The target is a RelE/ParE family toxin from a Moorena type II toxin-antitoxin system: MTFSMQKSALFMRQWRDYAQNYKNRAGVDVAERFIAAVEQALDFIKNNPYACALYDAGEGYEDLQVYQFRKWRLQGFPHAVLFRLEDNATILVEVLYAHKMHIPSRLMSDMEGI

The starting binder is an antibody Fv: VH: QVQLVQSGAEVKKPGSSVKVSCKASGYNFIASSISWVRQAPGQGLEWMGRIIIGLGKTNYAQKFQGRVTITADKSTSTAYMELSSLRSEDTAVYYCARSVFVLTESLPMDYWGQGTTVTVSS VL: QSVLTQPPSASGTPGQRVTISCSGSSSNIGRGVVNWYQQLPGTAPKLLIYDNNNRARGVPDRFSGSKSGTSASLAISGLQSEDEADYYCAALDYSLRALVFGGGIKLTVL

This is the structural model for those sequences.
């Protein structure tokens, strides 16, 4: 049985913003390849959620381990999808981060901040 | 199955405090957040605050800042809301509710407790 | 005085489509997303729509949500008698740093 997949509002906004930025900087063809790379990553995650490694945020961020984020890198772009599994049947796609970000601090900020 | 079960009804005098419990089961309690929402008789919903269980961090609505304390006991999967200096206008049904996503851009509450009636009278 | 404004009541007949409105500001709906809750008499609220237009688990497809600017709408097509309830919109308000609700709208099915 396949997993259901739900995408957060934050993930969808990040996807849209990154794609628009690529369109502005590098043209429509690069933006289209980026969109396709995200779609390929989401398709892989949907079919193989357990093949994506548990994200280890490292020293000073042990509190994040309880959330059991999983990470999957885009092919051909320096971004990763972070997601979680709910009740072993639902994939919660939470964020799309660029690799230049310090992911653990950004996760903390995105969880704590209003 | 996800379930939030709250403590029973309370009758309180003005000036006292109340502490309502919310026992969670059927999901990973620590990897979630719990909000508290109240509803006075014949009135609408009012968000009081929430706790990000795994981080132990809280946010409170300004109206309740200084009077409300939201806590959680990870070992018993139970969240608590304590409201102090009670007044008659604090008479309401108090709900706990689980948030679907852990990121803060949205707080959709997909499972709710049954509610706890708190009556404040002299 | 709710931060989000909803009309106090609405009505429709079985089979009709009704639209329930919610007005906010640039600090809430205009910046973020809207969730919708149904509350049947004597029960806890139930999540209907999250993040503007996503149906919650078990919600029929005759319920739909949308957002435009600082306003949001909940549409119910094929109205049924069991849809008679109170409906609340909700959003994060970034100026208040809080979740805010509309005042609620009582839907009557005639």

The site spans target strand residues such as E94 and V95, helical residues including L10, R13, Y67 and M111, and the tail ending at I114. Numbering is sequential along each chain. Binder residues are marked heavy-chain or light-chain, and unmarked ones are the target's. All structures and outcomes here are computed predictions, untested by experiment. Each step edits the template, the best design so far.

Problem: How does heavy-chain A31W+G54M alter recognition of the target?

Solution: Predicted recognition worsens greatly, and the template stays. Originally the alanine rests against Y67 and the glycine shares a backbone hydrogen bond with it. Bulky replacements may not fit, but neither can be placed reliably.

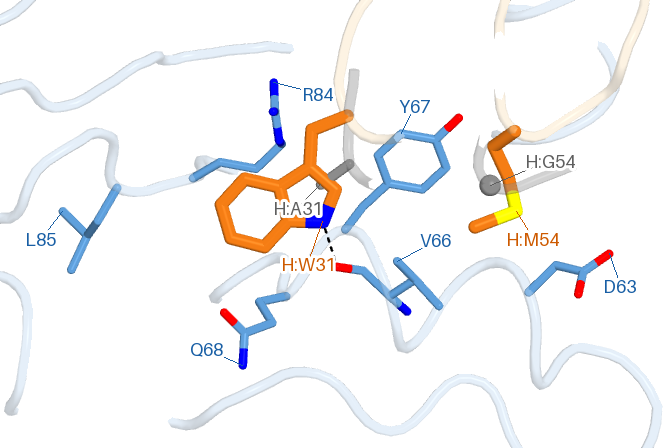
Heavy-chain A31W+G54M near V66, Y67 and R84, with old side chains gray, new ones orange and target residues blue. Here and below, any dashes link polar atoms that lie close in one sampled model; the text goes by what most predictions agree on, which may be fewer bonds.

Problem: How does heavy-chain T104H with light-chain D51L+A98F compare with the template?

Solution: It probably matches the template, which stays. Histidine gains a backbone hydrogen bond with D110 and lies against E112 and G113. However, the leucine only grazes A9, the phenylalanine finds no lasting partner, and heavy-chain V102 loses its bond to E94. Gains and losses may cancel.

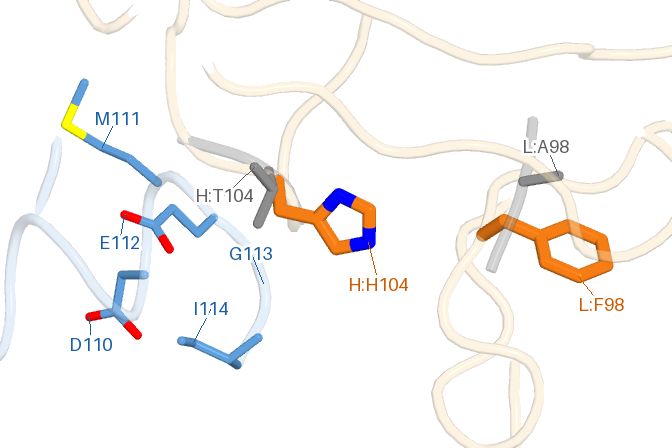
Heavy-chain T104H and light-chain A98F beside target residues D110 to I114.

Problem: Would heavy-chain V100Y+E105Q make a stronger or weaker binder?

Solution: Neither; predicted binding is comparable, so the template stands. Tyrosine settles against R84, E86 and L92, where valine made little contact. Glutamine keeps L10 but gives up the salt bridge to R13. Either that bridge is dispensable or the tyrosine compensates.

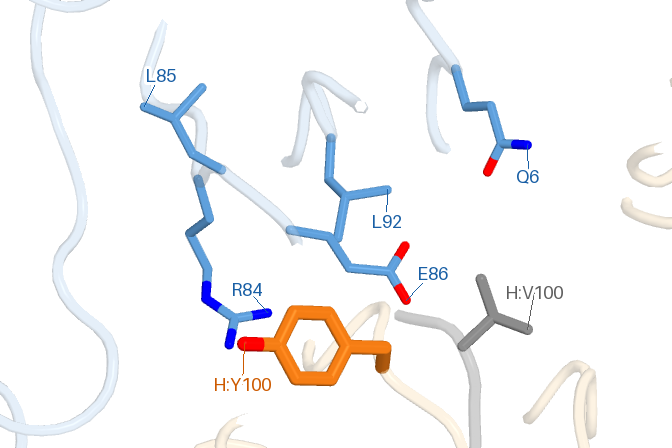
Heavy-chain V100Y near R84, E86 and L92.

Problem: Would heavy-chain N28W+A31D+L55I hurt how the binder sticks?

Solution: Yes, it's predicted to hurt, and the edits are dropped. Tryptophan reaches D87, and aspartate trades Y67 packing for a salt bridge with R84. Isoleucine misses M108, which leucine touched, and heavy-chain V102 loses M111. The lost hydrophobic packing may outweigh the new contacts.

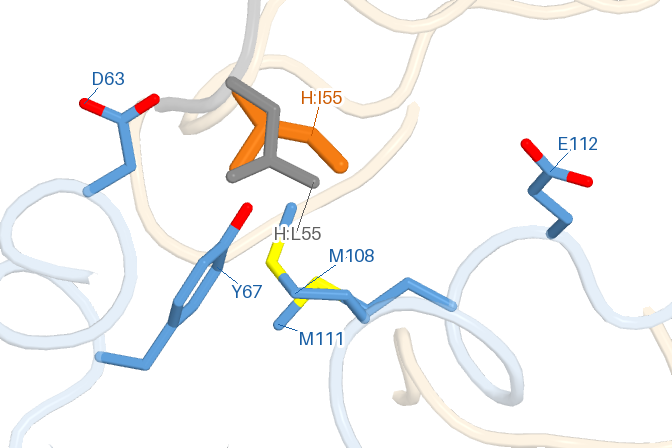
Heavy-chain L55I near Y67, M108 and M111.

Problem: What does heavy-chain A31V+L103F do to recognition?

Solution: Predicted recognition improves, and this becomes the template. Valine keeps Y67 and adds V66. Phenylalanine retains all of leucine's partners and also reaches L10 and L107. Fuller hydrophobic packing plausibly outweighs a lost hydrogen bond between heavy-chain L55 and Y67, though neither edit can take sole credit.

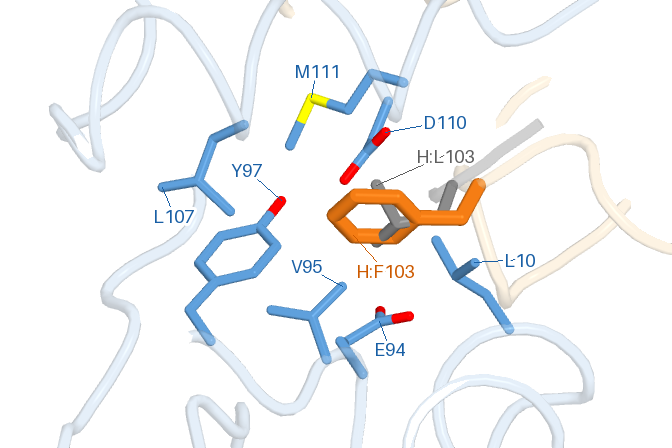
Heavy-chain L103F among L10, V95, L107 and M111.

Problem: How does heavy-chain I52L+T104R with light-chain A98S fare against the template?

Solution: It probably performs about the same, and is set aside. Leucine meets M111 as isoleucine did, and serine, like alanine, only brushes I114. Arginine adds G113 contact and a backbone hydrogen bond with D110, without evident net benefit.

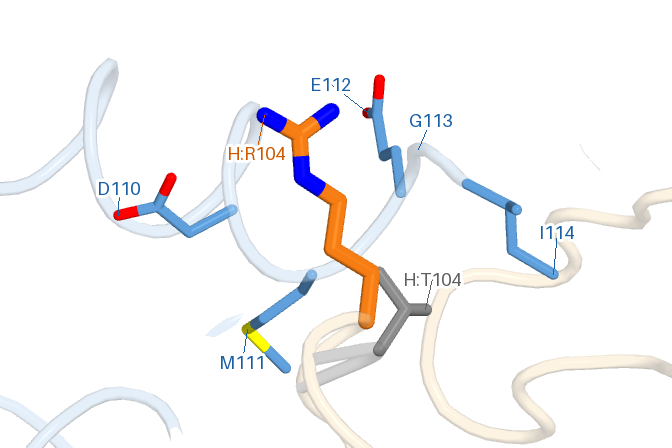
Heavy-chain T104R beside D110, G113 and I114.

Problem: Is the binder stronger or weaker with heavy-chain T104S+E105R and light-chain L92D?

Solution: Weaker, by prediction, so the template stays. Serine and aspartate both let go of I114. Arginine bonds to the G113 backbone but abandons glutamate's contacts with A9, L10 and R13. Repulsion from R13 and poorer packing around the tail are both plausible causes.

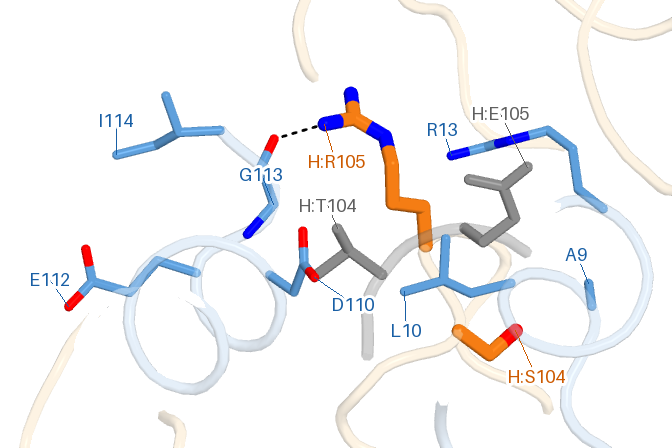
Heavy-chain T104S+E105R near L10, R13, G113 and I114.

Problem: Would heavy-chain I52L with light-chain L92V hurt binding?

Solution: No, it's expected to help, and both edits enter the template. The new residues touch M111 and I114 respectively, just as the old ones did, while heavy-chain F103 loses F69 and L107. The contacts don't explain this gain.

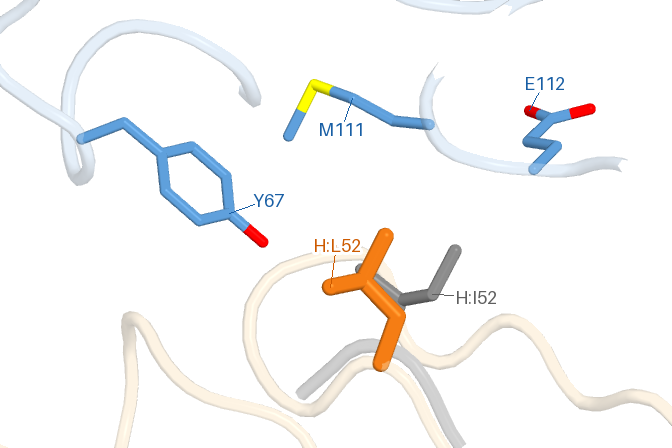
Heavy-chain I52L beside Y67, M111 and E112.

Problem: How does recognition change with heavy-chain R50K+T104L+E105D?

Solution: It's predicted to worsen, and the edits are discarded. Lysine loses arginine's hydrogen bond to the M111 backbone, and leucine keeps I114 but not G113. The shorter aspartate preserves the R13 salt bridge but loses packing against A9 and R13. Conserving charge seems insufficient when shape and reach change.

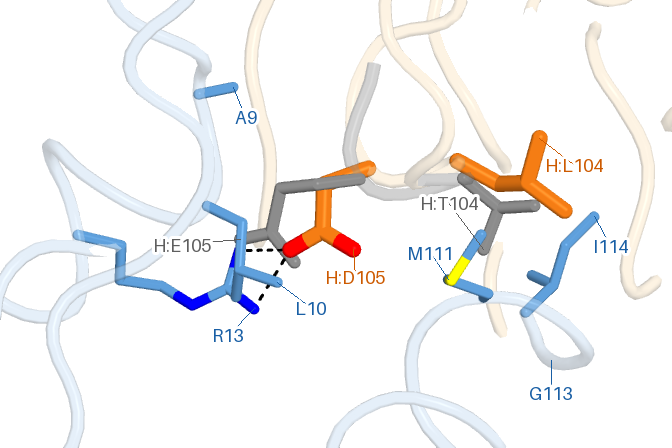
Heavy-chain T104L+E105D near A9, L10, R13 and I114.

Problem: How does heavy-chain F101R+V102I with light-chain R31D measure up to the template?

Solution: It probably outperforms the template, and replaces it. Arginine only skims the Q6 to S8 stretch that phenylalanine covered, and loses L92 and E94. Isoleucine adds F69 and E94 to valine's Y67 and M111. The light-chain position has no stable contact either way, though removing positive charge might ease the approach to R13. The separate contributions remain unresolved.

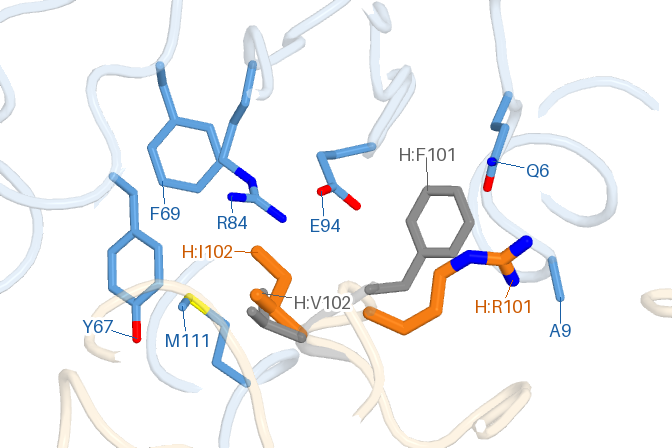
Heavy-chain F101R+V102I near Q6, Y67, F69 and E94.

Problem: Would you call the binder stronger or weaker after heavy-chain V100A+T104R?

Solution: Weaker in the prediction, so the template holds. Alanine keeps the backbone bond to R84 but no longer reaches L92. Arginine exchanges threonine's hydrogen bond to I114 for a backbone bond with D110, and heavy-chain I102 loses E94. Thinner packing on the strands may be the cost.

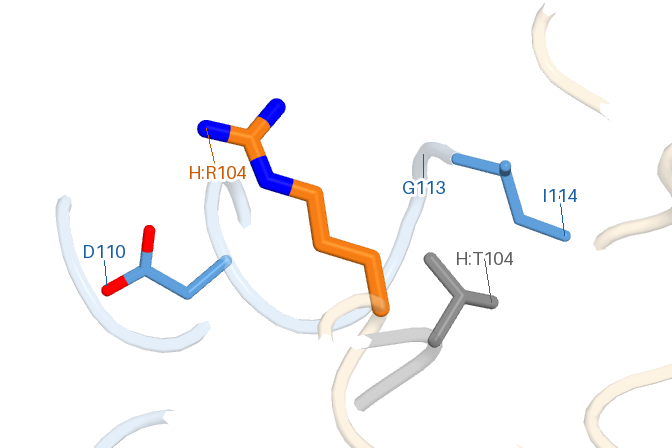
Heavy-chain T104R with D110, G113 and I114.

Problem: Would heavy-chain E105K with light-chain R97N hurt the binder's grip?

Solution: Yes, it's predicted to hurt badly, and neither edit is kept. Asparagine preserves arginine's contacts with I114. Lysine loses A9, L10 and the R13 salt bridge, and merely grazes I114. This echoes the earlier arginine here, suggesting that R13 repels a positive side chain at this position.

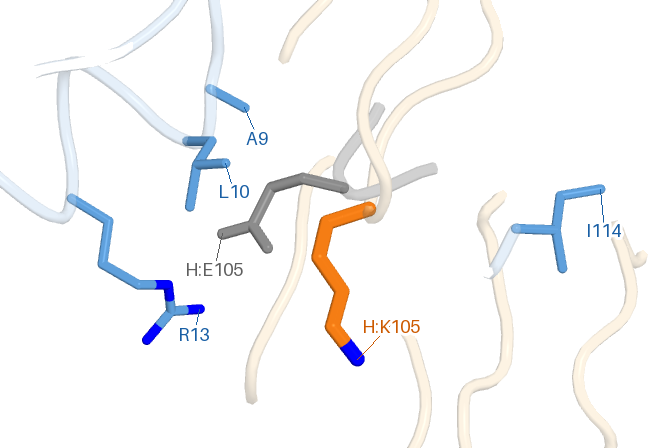
Heavy-chain E105K near A9, L10, R13 and I114.

Problem: How does heavy-chain T104R+E105L affect recognition?

Solution: Predicted recognition improves, giving a new template. Arginine touches L10 and forms both a backbone bond and a salt bridge with D110, despite sitting near the positive R13. Leucine gives up glutamate's salt bridge but keeps its packing on A9, L10 and R13, and adds a backbone bond with I114. Earlier combinations containing this arginine brought no gain, so its value may depend on its neighbor.

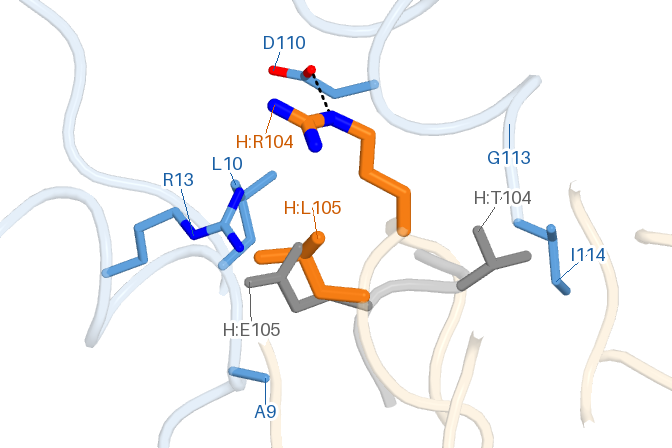
Heavy-chain T104R+E105L among L10, R13, D110 and I114.

Problem: How does heavy-chain I102V+R104T+L105D compare with the template?

Solution: It probably underperforms, and the template stays. Valine loses F69 and R84, and threonine loses both bonds to D110. Aspartate restores a salt bridge to R13 but drops leucine's backbone bond with I114. The recovered charge pair apparently cannot cover these losses.

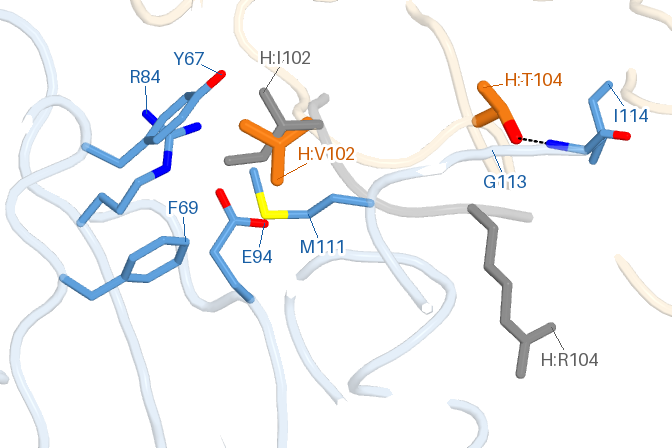
Heavy-chain I102V+R104T near Y67, F69, R84 and I114.

The best design carries heavy-chain A31V+I52L+F101R+V102I+L103F+T104R+E105L and light-chain R31D+L92V, and is predicted to be far better than the start: VH: QVQLVQSGAEVKKPGSSVKVSCKASGYNFIVSSISWVRQAPGQGLEWMGRILIGLGKTNYAQKFQGRVTITADKSTSTAYMELSSLRSEDTAVYYCARSVRIFRLSLPMDYWGQGTTVTVSS VL: QSVLTQPPSASGTPGQRVTISCSGSSSNIGDGVVNWYQQLPGTAPKLLIYDNNNRARGVPDRFSGSKSGTSASLAISGLQSEDEADYYCAAVDYSLRALVFGGGIKLTVL

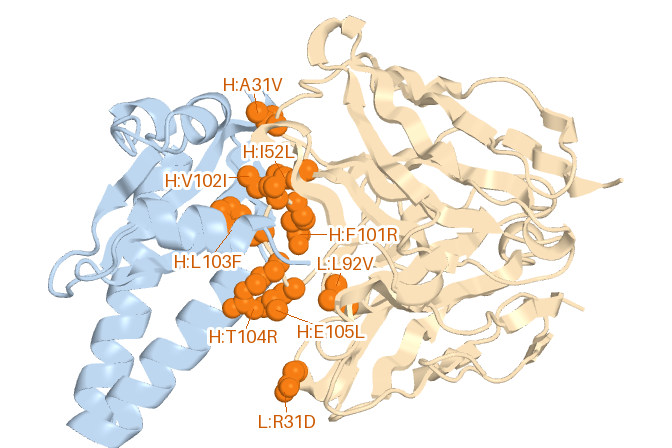
The final complex, with the target pale blue, the binder pale orange and side chains that differ from the start as orange spheres.

The predictions favor a largely hydrophobic interface centered on the third heavy-chain loop. Isoleucine at heavy-chain 102 covers Y67, F69 and M111, while phenylalanine at heavy-chain 103 spans L10, V95, L107 and M111. Arginine at heavy-chain 104 pairs with D110 when accompanied by leucine at heavy-chain 105, where packing against A9, L10 and R13 seems to matter more than a salt bridge.

Around that core, they favor medium-sized aliphatic side chains: heavy-chain V31 on V66 and Y67, heavy-chain L52 and heavy-chain L55 on M111, and light-chain V92 on I114. Heavy-chain 100 appears to need enough bulk to reach L92, and arginine at heavy-chain 50 supplies hydrogen bonds to the tail's backbone.

Since every step combines edits, the cautions are inferences. The predictions disfavor positive charge or a short aspartate at heavy-chain 105, bulky residues at heavy-chain 31 and 54 together, and swapping hydrophobic contacts with Y67 or I114 for charged groups.